Student: What surface does this nanobody cover on its target, a DUF2283 domain-containing protein from the Microgenomates group?

Target sequence: MARVKYRYDQEDDVLMVFLGKGKIDDAQQSGNIISHLSAKGELLLLEILNASKFLKETSEVFPKEVKQQALAS

Starting nanobody: EVQLVESGGGLVQPGGSLRLSCAASDYTSIIVKMGWYRQAPGKGREFVAAIRLSGYARYADSVKGRFTISRDNSKNTVYLQMNSLRAEDTAVYYCAAQDSGTRGFAYWGQGTQVTVSS

A model of the two together, with the target as the first chain:
């Protein structure tokens, strides 16, 4: 089972959720979430915009380490 | 390791335009952000512009309205269209990239000279 990796970009206030490896072919946006897909339609990367506000409002969904990194910035 | 090669620098008169290009190669993971920094003689390296994989771009206040960053994701190539150039834009311009394995810009090109002189 592959581990889901998270990374917070403080400069842009974007949380990245790395779901797979491969070449990004397409992107789809729904609200503050951008989904990056392979040519085969595989979800490879999520970008969550305005992540510091989002994480404050959904505190029980994400790992504490991710929230602490986003809020400490 | 990711390699970045800049091109498009040169000599131009004030008010002129140049277009810089930077192509990434040897990447093994997603390049999530690319950008441009510049360094004038005797000064530190300063941020110019950055663009995310999504197309979301940020600019330094000194270049807003004059410079446009864009990205061709199929080629992992970033461009900087520089219009209304001024003498203070004279610098070596460095391409930078961040992949999914780094927390910030970790890969840098060797730079391309832009000179704006009357």
């Amino acid at each position: 089972m592959a581990r889901v990796k998270y990374r917070y970009d403080q400069e842009d206030d974007v949380l990245m959720v790395f779901l797979g490896k491969g070449k990004i072919d397409d992107a789809q946006q729904s609200g503050n979430i951008i989904s990056h897909l392979s040519a085969k339609g595989e979800l490879l990367l999520l970008e969550i915009l305005n992540a510091s506000k989002f994480l404050k409002e959904t505190s029980e969904v994400f790992p504490k380490e991710v929230k602490q990194q986003a809020l400490a910035s | 390791e990711v390699q970045l090669v800049e091109s498009g620098g040169g000599l131009v008169q004030p008010g002129g335009s140049l277009r810089l290009s930077c192509a990434a190669s040897d990447y093994t993971s997603i390049i999530v952000k690319m950008g441009w920094y510049r360094q004038a003689p005797g000064k530190g390296r300063e941020f110019v512009a950055a663009i995310r994989l999504s197309g979301y771009a940020r600019y330094a206040d000194s270049v807003k309205g004059r410079f446009t960053i864009s990205r061709d994701n199929s080629k992992n190539t970033v461009y900087l269209q520089m219009n209304s150039l001024r003498a203070e834009d004279t610098a070596v311009y460095y391409c930078a990239a961040q992949d999914s394995g780094t927390r910030g810009f970790a890969y840098w090109g060797q730079g391309t000279q832009v000179t704006v002189s009357s």

Tutor: It covers a face of strands and adjoining loops, where the target's hydrophobic Val14, Met16, Phe18 and Ile24 accompany acidic Asp9, Glu11 and Asp12 and basic Arg7. Numbering runs sequentially along each chain, without an antibody scheme. All structures and outcomes here are computed predictions, not measurements. Each mutant carries replacements in the nanobody and is compared with the parent sequence, the best design so far.

Student: What does aspartate in place of Lys33, in CDR1, do?

Tutor: Predicted affinity is far lower. Lys33 forms salt bridges with the target's Asp9, Glu11 and Asp12. The mutant has no reliable pose, but an acid facing three acids probably turns attraction into repulsion.

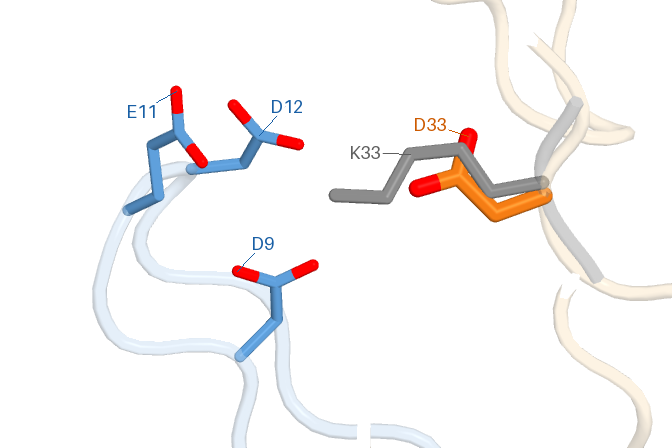
Aspartate in place of Lys33 near target Asp9, Glu11 and Asp12, with the old side chain gray, the new one orange and target residues blue. Only one of the repeated predictions is pictured each time, with dashes for its possible hydrogen bonds; only those that persist from model to model count as bonds in the text.

Student: What about arginine in place of both Ile30 and Lys33?

Tutor: This mutant is predicted to bind far more weakly, and its placement is uncertain. Position 33 stays positive, but CDR1's Ile30, which rests against target Ile24 and Leu45, gives way to a charge that may suit those greasy neighbors poorly. Either replacement could be responsible.

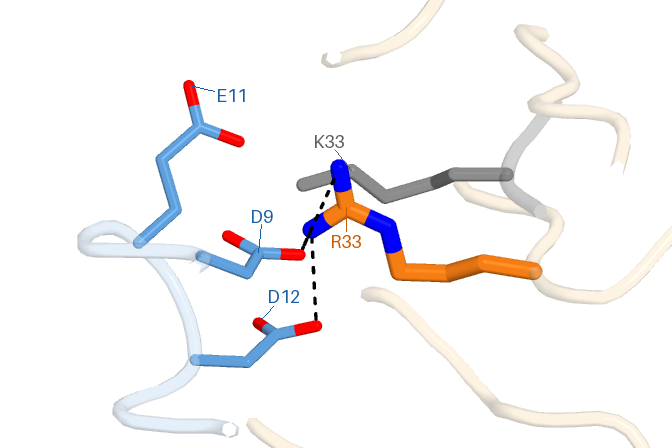
Arginine in place of Lys33, with target Asp9, Glu11 and Asp12.

Student: And glutamate in place of Leu53 with proline in place of Ser54, in CDR2?

Tutor: Predicted affinity is lower. Leu53 lies against target His36, while Ser54 only grazes Ile34, His36 and Glu47. No dependable pose emerges; glutamate might repel target Glu47, or proline might distort the loop.

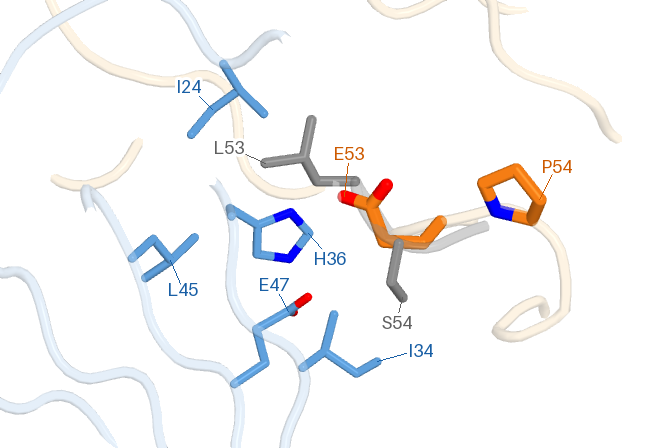
Glutamate in place of Leu53 and proline in place of Ser54, overlaid on the parent's pose near target Ile34, His36 and Glu47.

Student: Suppose threonine goes in place of Ile30, leucine in place of Ser54, methionine in place of Arg58 and alanine in place of Ser100.

Tutor: Binding is predicted to be much weaker, with no clear docking position. Methionine cannot keep Arg58's salt bridges to target Glu11 and Asp12, and threonine offers less hydrophobic surface than isoleucine. CDR3's Ser100 touches target Phe18 and makes a backbone hydrogen bond to Arg7, so several contacts are at risk together.

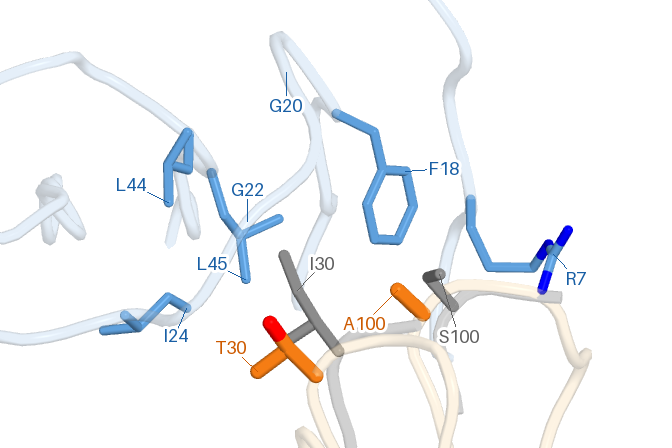
Threonine in place of Ile30 and alanine in place of Ser100, with target Arg7, Phe18, Ile24 and Leu45.

Student: How does arginine in place of Lys33 fare with leucine in place of Thr102?

Tutor: It is predicted to bind more weakly, and the pose is unresolved. CDR3's Thr102 only brushes target Arg7. Both mutants carrying Arg33 lose ground, so the acidic cluster may prefer lysine's smaller tip, though arginine is never tested alone.

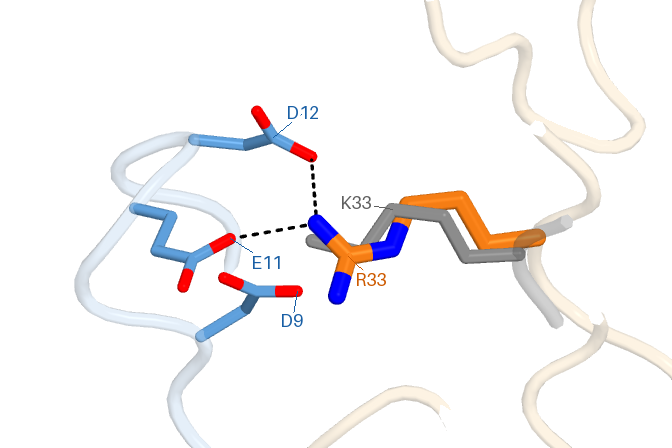
Arginine in place of Lys33 beside target Asp9, Glu11 and Asp12.

Student: What about isoleucine in place of Thr28, phenylalanine in place of Ile30, serine in place of Arg52 and alanine in place of Ser54?

Tutor: Predicted affinity is higher, and this becomes the parent sequence. Phe30 meets target Phe18, Ile24 and Leu44, a plausible home for an aromatic ring. Position 28 makes no lasting contact before or after, and Ala54 makes only light ones.

Ser52 gives up arginine's salt bridges to target Asp9, Asp12 and Glu47. Meanwhile, the binder's Leu53 gains contact with target Glu47, and its Tyr56 with target Val14 and Leu49. Better packing may outweigh the lost charge, but no single replacement can take the credit.

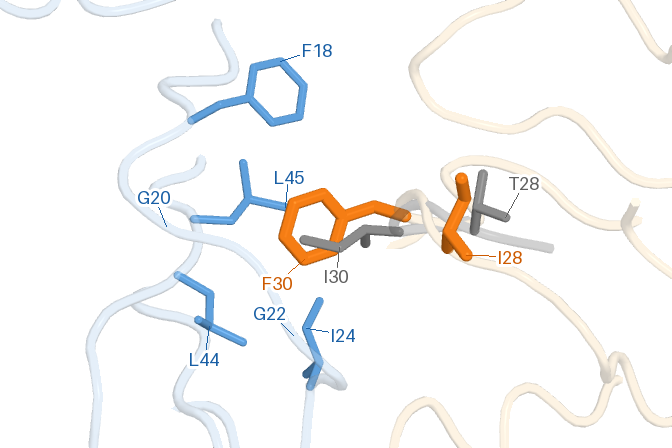
Phenylalanine in place of Ile30 and isoleucine in place of Thr28, with target Phe18, Ile24, Leu44 and Leu45.

Student: And leucine in place of Phe30, with isoleucine in place of Ser100?

Tutor: Predicted affinity falls sharply, leaving no trustworthy pose. Leucine may fill the ring's hydrophobic site less well, or branched isoleucine may crowd the spot where Ser100 meets target Arg7 and Phe18.

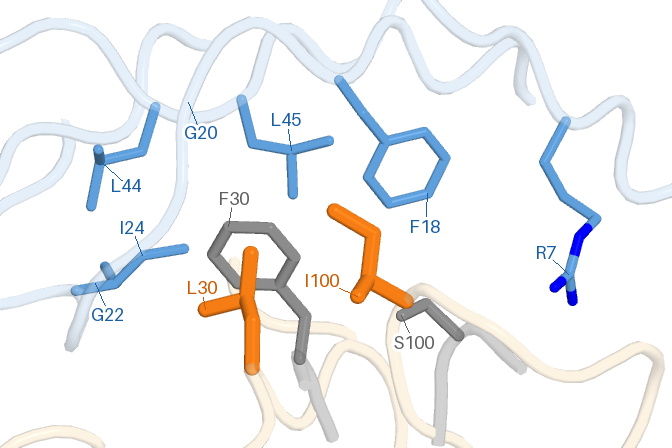
Leucine in place of Phe30 and isoleucine in place of Ser100, with target Arg7, Phe18, Ile24 and Leu44.

Student: What does methionine in place of Tyr27, in CDR1, do alone?

Tutor: The mutant is predicted to bind far more weakly and cannot be placed with confidence. Tyr27 only skims target Lys23, so its contacts don't explain the loss. Perhaps the ring supports the loop's shape.

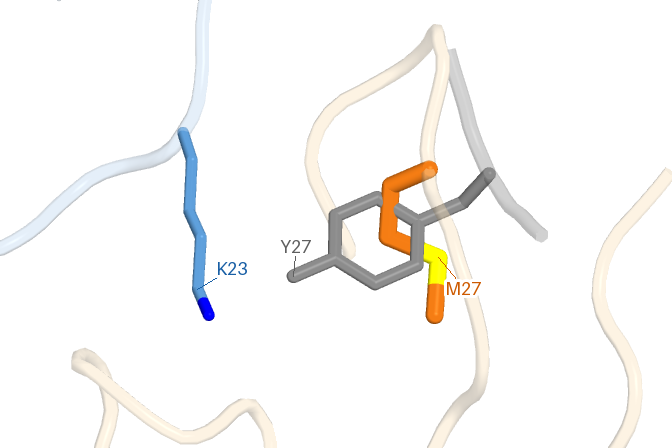
Methionine in place of Tyr27, near target Lys23.

Student: Consider arginine in place of Tyr27, tryptophan in place of Phe30, isoleucine in place of Arg58 and alanine in place of Thr102.

Tutor: Again predicted affinity is much lower, with the pose in doubt. Arg58's salt bridge to target Asp12 and hydrogen bond to the Glu11 backbone are beyond isoleucine. Tyr27's ring goes too, tryptophan may be oversized, and Thr102 now has a backbone hydrogen bond to target Arg7 that could be disturbed. The causes can't be separated.

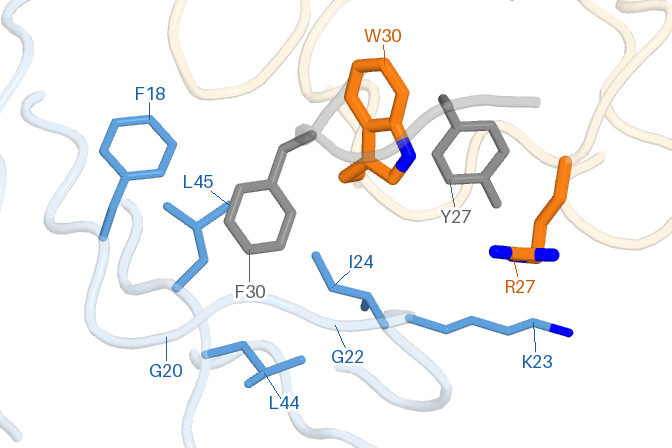
Tryptophan in place of Phe30 and arginine in place of Tyr27, with target Phe18, Lys23, Ile24 and Leu44.

Student: What about just glutamate in place of Arg58?

Tutor: Far weaker binding is predicted. This CDR2 arginine engages target Glu11 and Asp12. Although the mutant's geometry is uncertain, the result echoes Asp33: this acidic loop appears to reject negative charge.

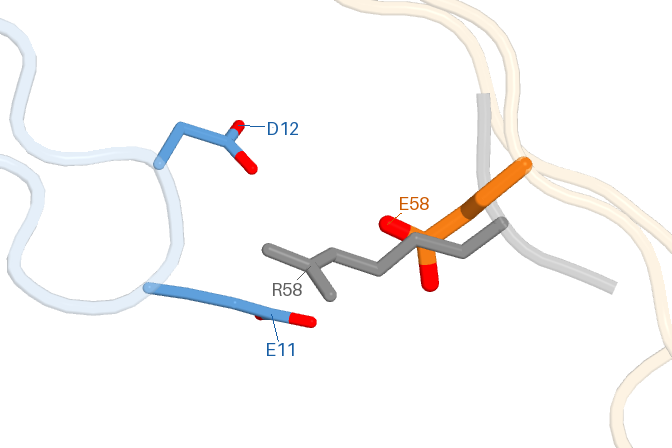
Glutamate in place of Arg58, with target Glu11 and Asp12.

Student: And asparagine in place of Leu53, arginine in place of Tyr56, glutamate in place of Thr102 and valine in place of Arg103?

Tutor: Predicted affinity is far lower, without a settled pose. Leu53 sits against target Ile24, His36 and Glu47, and Tyr56 against Asp12, Val14 and Leu49; more polar side chains plausibly spoil that packing. The two CDR3 positions border target Arg7, and their share is unknown.

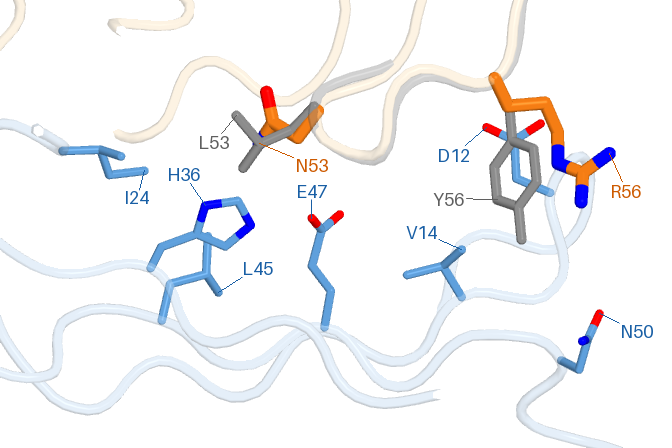
Arginine in place of Tyr56 and asparagine in place of Leu53, overlaid on the parent's pose near target Asp12, Val14, Ile24 and His36.

Student: What happens with leucine in place of Val32, in CDR1?

Tutor: It is predicted to bind more tightly and becomes the parent sequence. Valine touches target Met16; leucine keeps that contact and also reaches Arg7. One extra carbon seems to fill the space better.

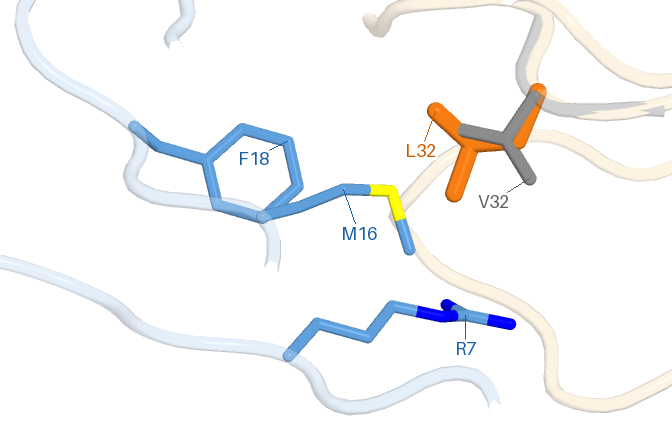
Leucine in place of Val32, with target Arg7, Met16 and Phe18.

Student: And tyrosine in place of Leu32?

Tutor: Predicted affinity drops steeply, and no convincing pose remains. The space by target Arg7 and Met16 probably accommodates leucine but not a rigid ring with a hydroxyl.

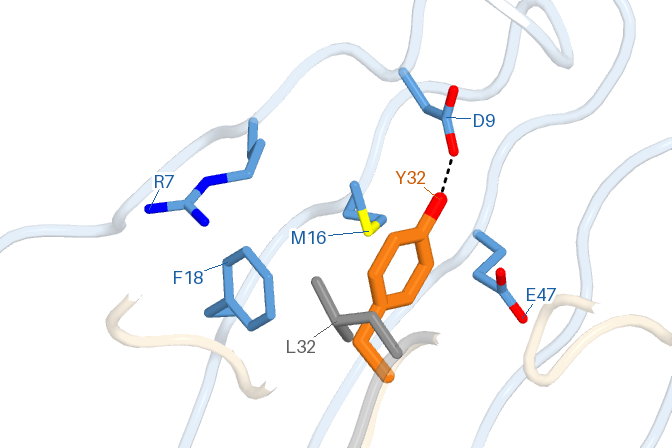
Tyrosine in place of Leu32, with target Arg7, Met16 and Phe18.

Student: How about tyrosine in place of Phe30?

Tutor: That mutant is predicted to bind more weakly. It keeps the contacts with target Phe18, Ile24 and Leu44 and adds a hydrogen bond to the Gly20 backbone, but the binder's Tyr27 loses touch with target Lys23. The new bond may not repay the cost of burying a hydroxyl or shifting the loop.

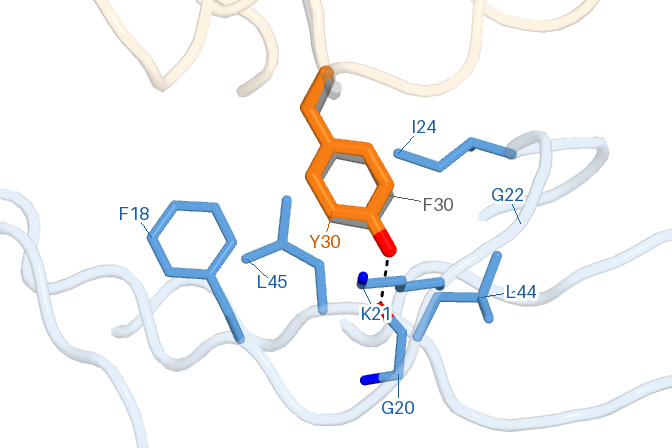
Tyrosine in place of Phe30, with target Phe18, Gly20, Ile24 and Leu44.

Student: What about asparagine in place of Ser29 and glutamate in place of Gln98?

Tutor: Predicted affinity is higher, and both pass into the parent sequence. In CDR3, Gln98 hardly reaches target Arg7, whereas Glu98 forms a salt bridge with it. That is the likelier cause, since position 29 has no consistent contact either way, but neither is tested separately.

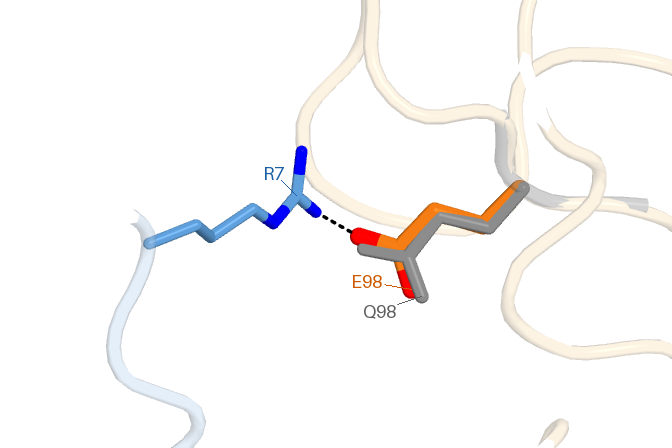
Glutamate in place of Gln98, with target Arg7.

Student: And isoleucine in place of Leu53, with aspartate in place of Glu98?

Tutor: Conservative as they look, the pair is predicted to bind far more weakly, with no assured pose. Shorter aspartate may fail to reach target Arg7, or isoleucine's earlier branch may fit poorly against Ile24, His36 and Glu47.

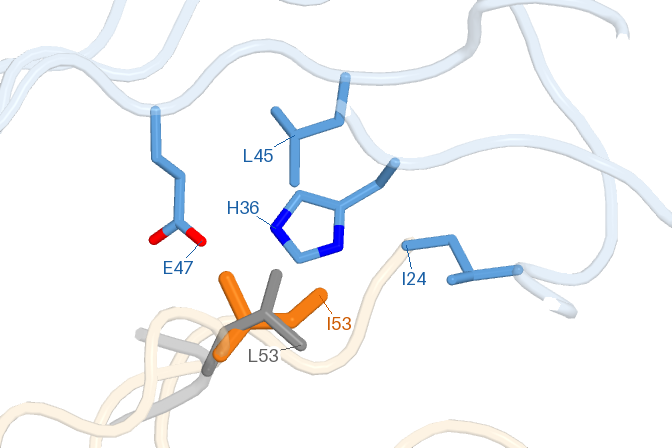
Isoleucine in place of Leu53, with target Ile24, His36 and Glu47.

Student: What follows from methionine in place of Phe30 and glutamine in place of Asp99?

Tutor: Predicted affinity is lower. Methionine keeps the ring's target partners and adds Leu45, while position 99 remains at the fringe of target Arg7. The contacts don't explain the decline, though a flexible chain may cost more to immobilize than a ring.

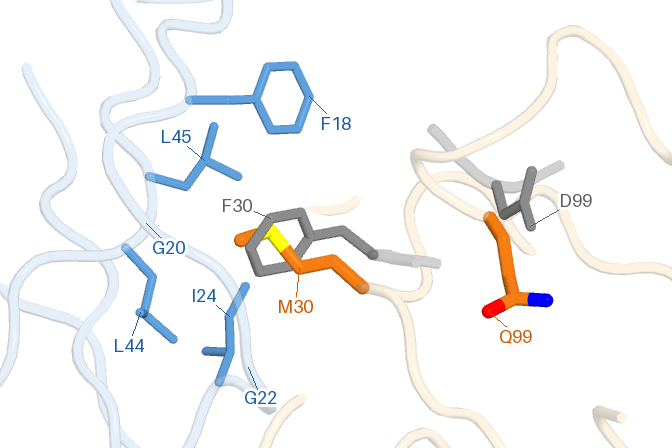
Methionine in place of Phe30 and glutamine in place of Asp99, with target Phe18, Ile24, Leu44 and Leu45.

Student: And histidine in place of Ser52, with methionine in place of Ala54?

Tutor: Much weaker binding is predicted, despite new contacts. His52 hydrogen-bonds to target Asp9 and Glu47. Where Ala54 makes a backbone hydrogen bond to Glu47, Met54 presses against target Asp12, Val14, Glu47 and Leu49. Phe30 also gains target Leu45. However, the binder's Leu53, Tyr56 and framework Ser74 lose target Ile24, Val14 and Asp25 respectively, suggesting that the added bulk displaces its neighbors.

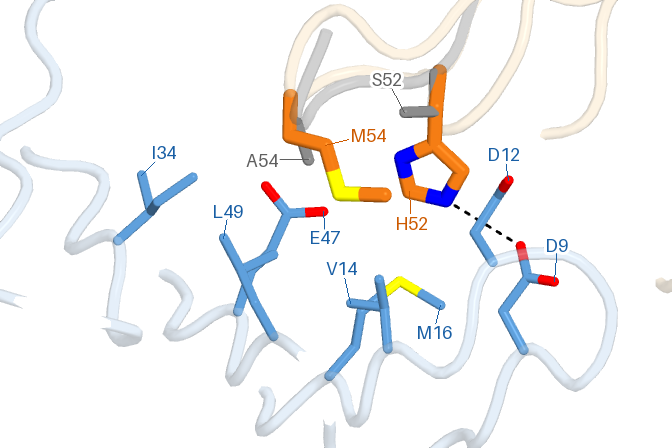
Methionine in place of Ala54 and histidine in place of Ser52, with target Asp9, Asp12, Val14 and Glu47.

Student: What about phenylalanine in place of Tyr27, glutamine in place of Leu32, arginine in place of Tyr56 and lysine in place of Arg58?

Tutor: Predicted affinity is far lower, and the arrangement is unclear. Glutamine brings polarity to target Met16, arginine removes the ring covering Val14, and lysine may not reproduce Arg58's bonds to Glu11 and Asp12. Position 27 also loses its hydroxyl. Any of these could contribute.

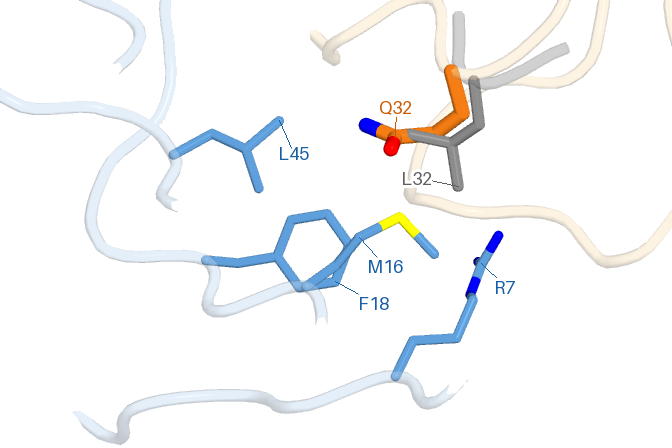
Glutamine in place of Leu32, with target Arg7, Met16 and Phe18.

Student: Which design comes out best, then?

Tutor: The one that adds Asn29 and Glu98 to Ile28, Phe30, Leu32, Ser52 and Ala54. It is predicted to bind far more tightly than the start, with moderate confidence in its interface.

Final sequence: EVQLVESGGGLVQPGGSLRLSCAASDYINFILKMGWYRQAPGKGREFVAAISLAGYARYADSVKGRFTISRDNSKNTVYLQMNSLRAEDTAVYYCAAEDSGTRGFAYWGQGTQVTVSS

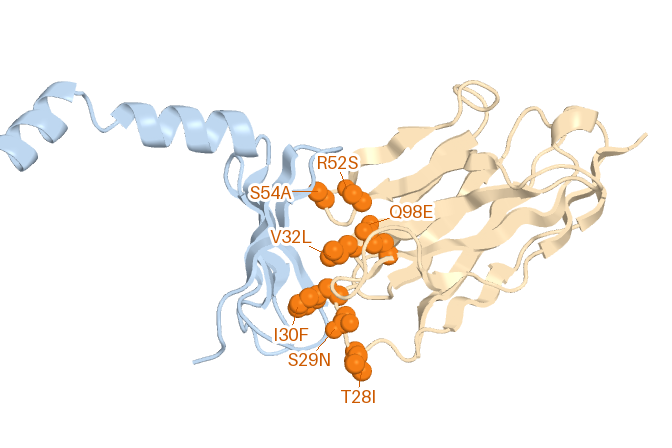
The whole final complex, with the target pale blue, the binder pale orange and side chains that differ from the start as orange spheres.

Student: So what does this target want from a binder?

Tutor: The predictions favor fitted hydrophobic side chains flanked by complementary charges. Binder Phe30 covers target Phe18, Ile24 and Leu44; Leu32 meets Met16; Leu53 meets Ile24 and His36; and Tyr56 covers Val14. Lys33 and Arg58 face the target's acidic cluster, while Glu98 pairs with target Arg7, which also takes backbone hydrogen bonds from the binder's Ser100 and Thr102.

They also favor keeping Tyr27, and disfavor acids at 33 or 58 and tyrosine at 30 or 32. Small residues at 52 and 54 appear preferable, though that evidence comes from combined replacements. Extra contacts alone do not ensure higher predicted affinity, especially when existing ones are lost.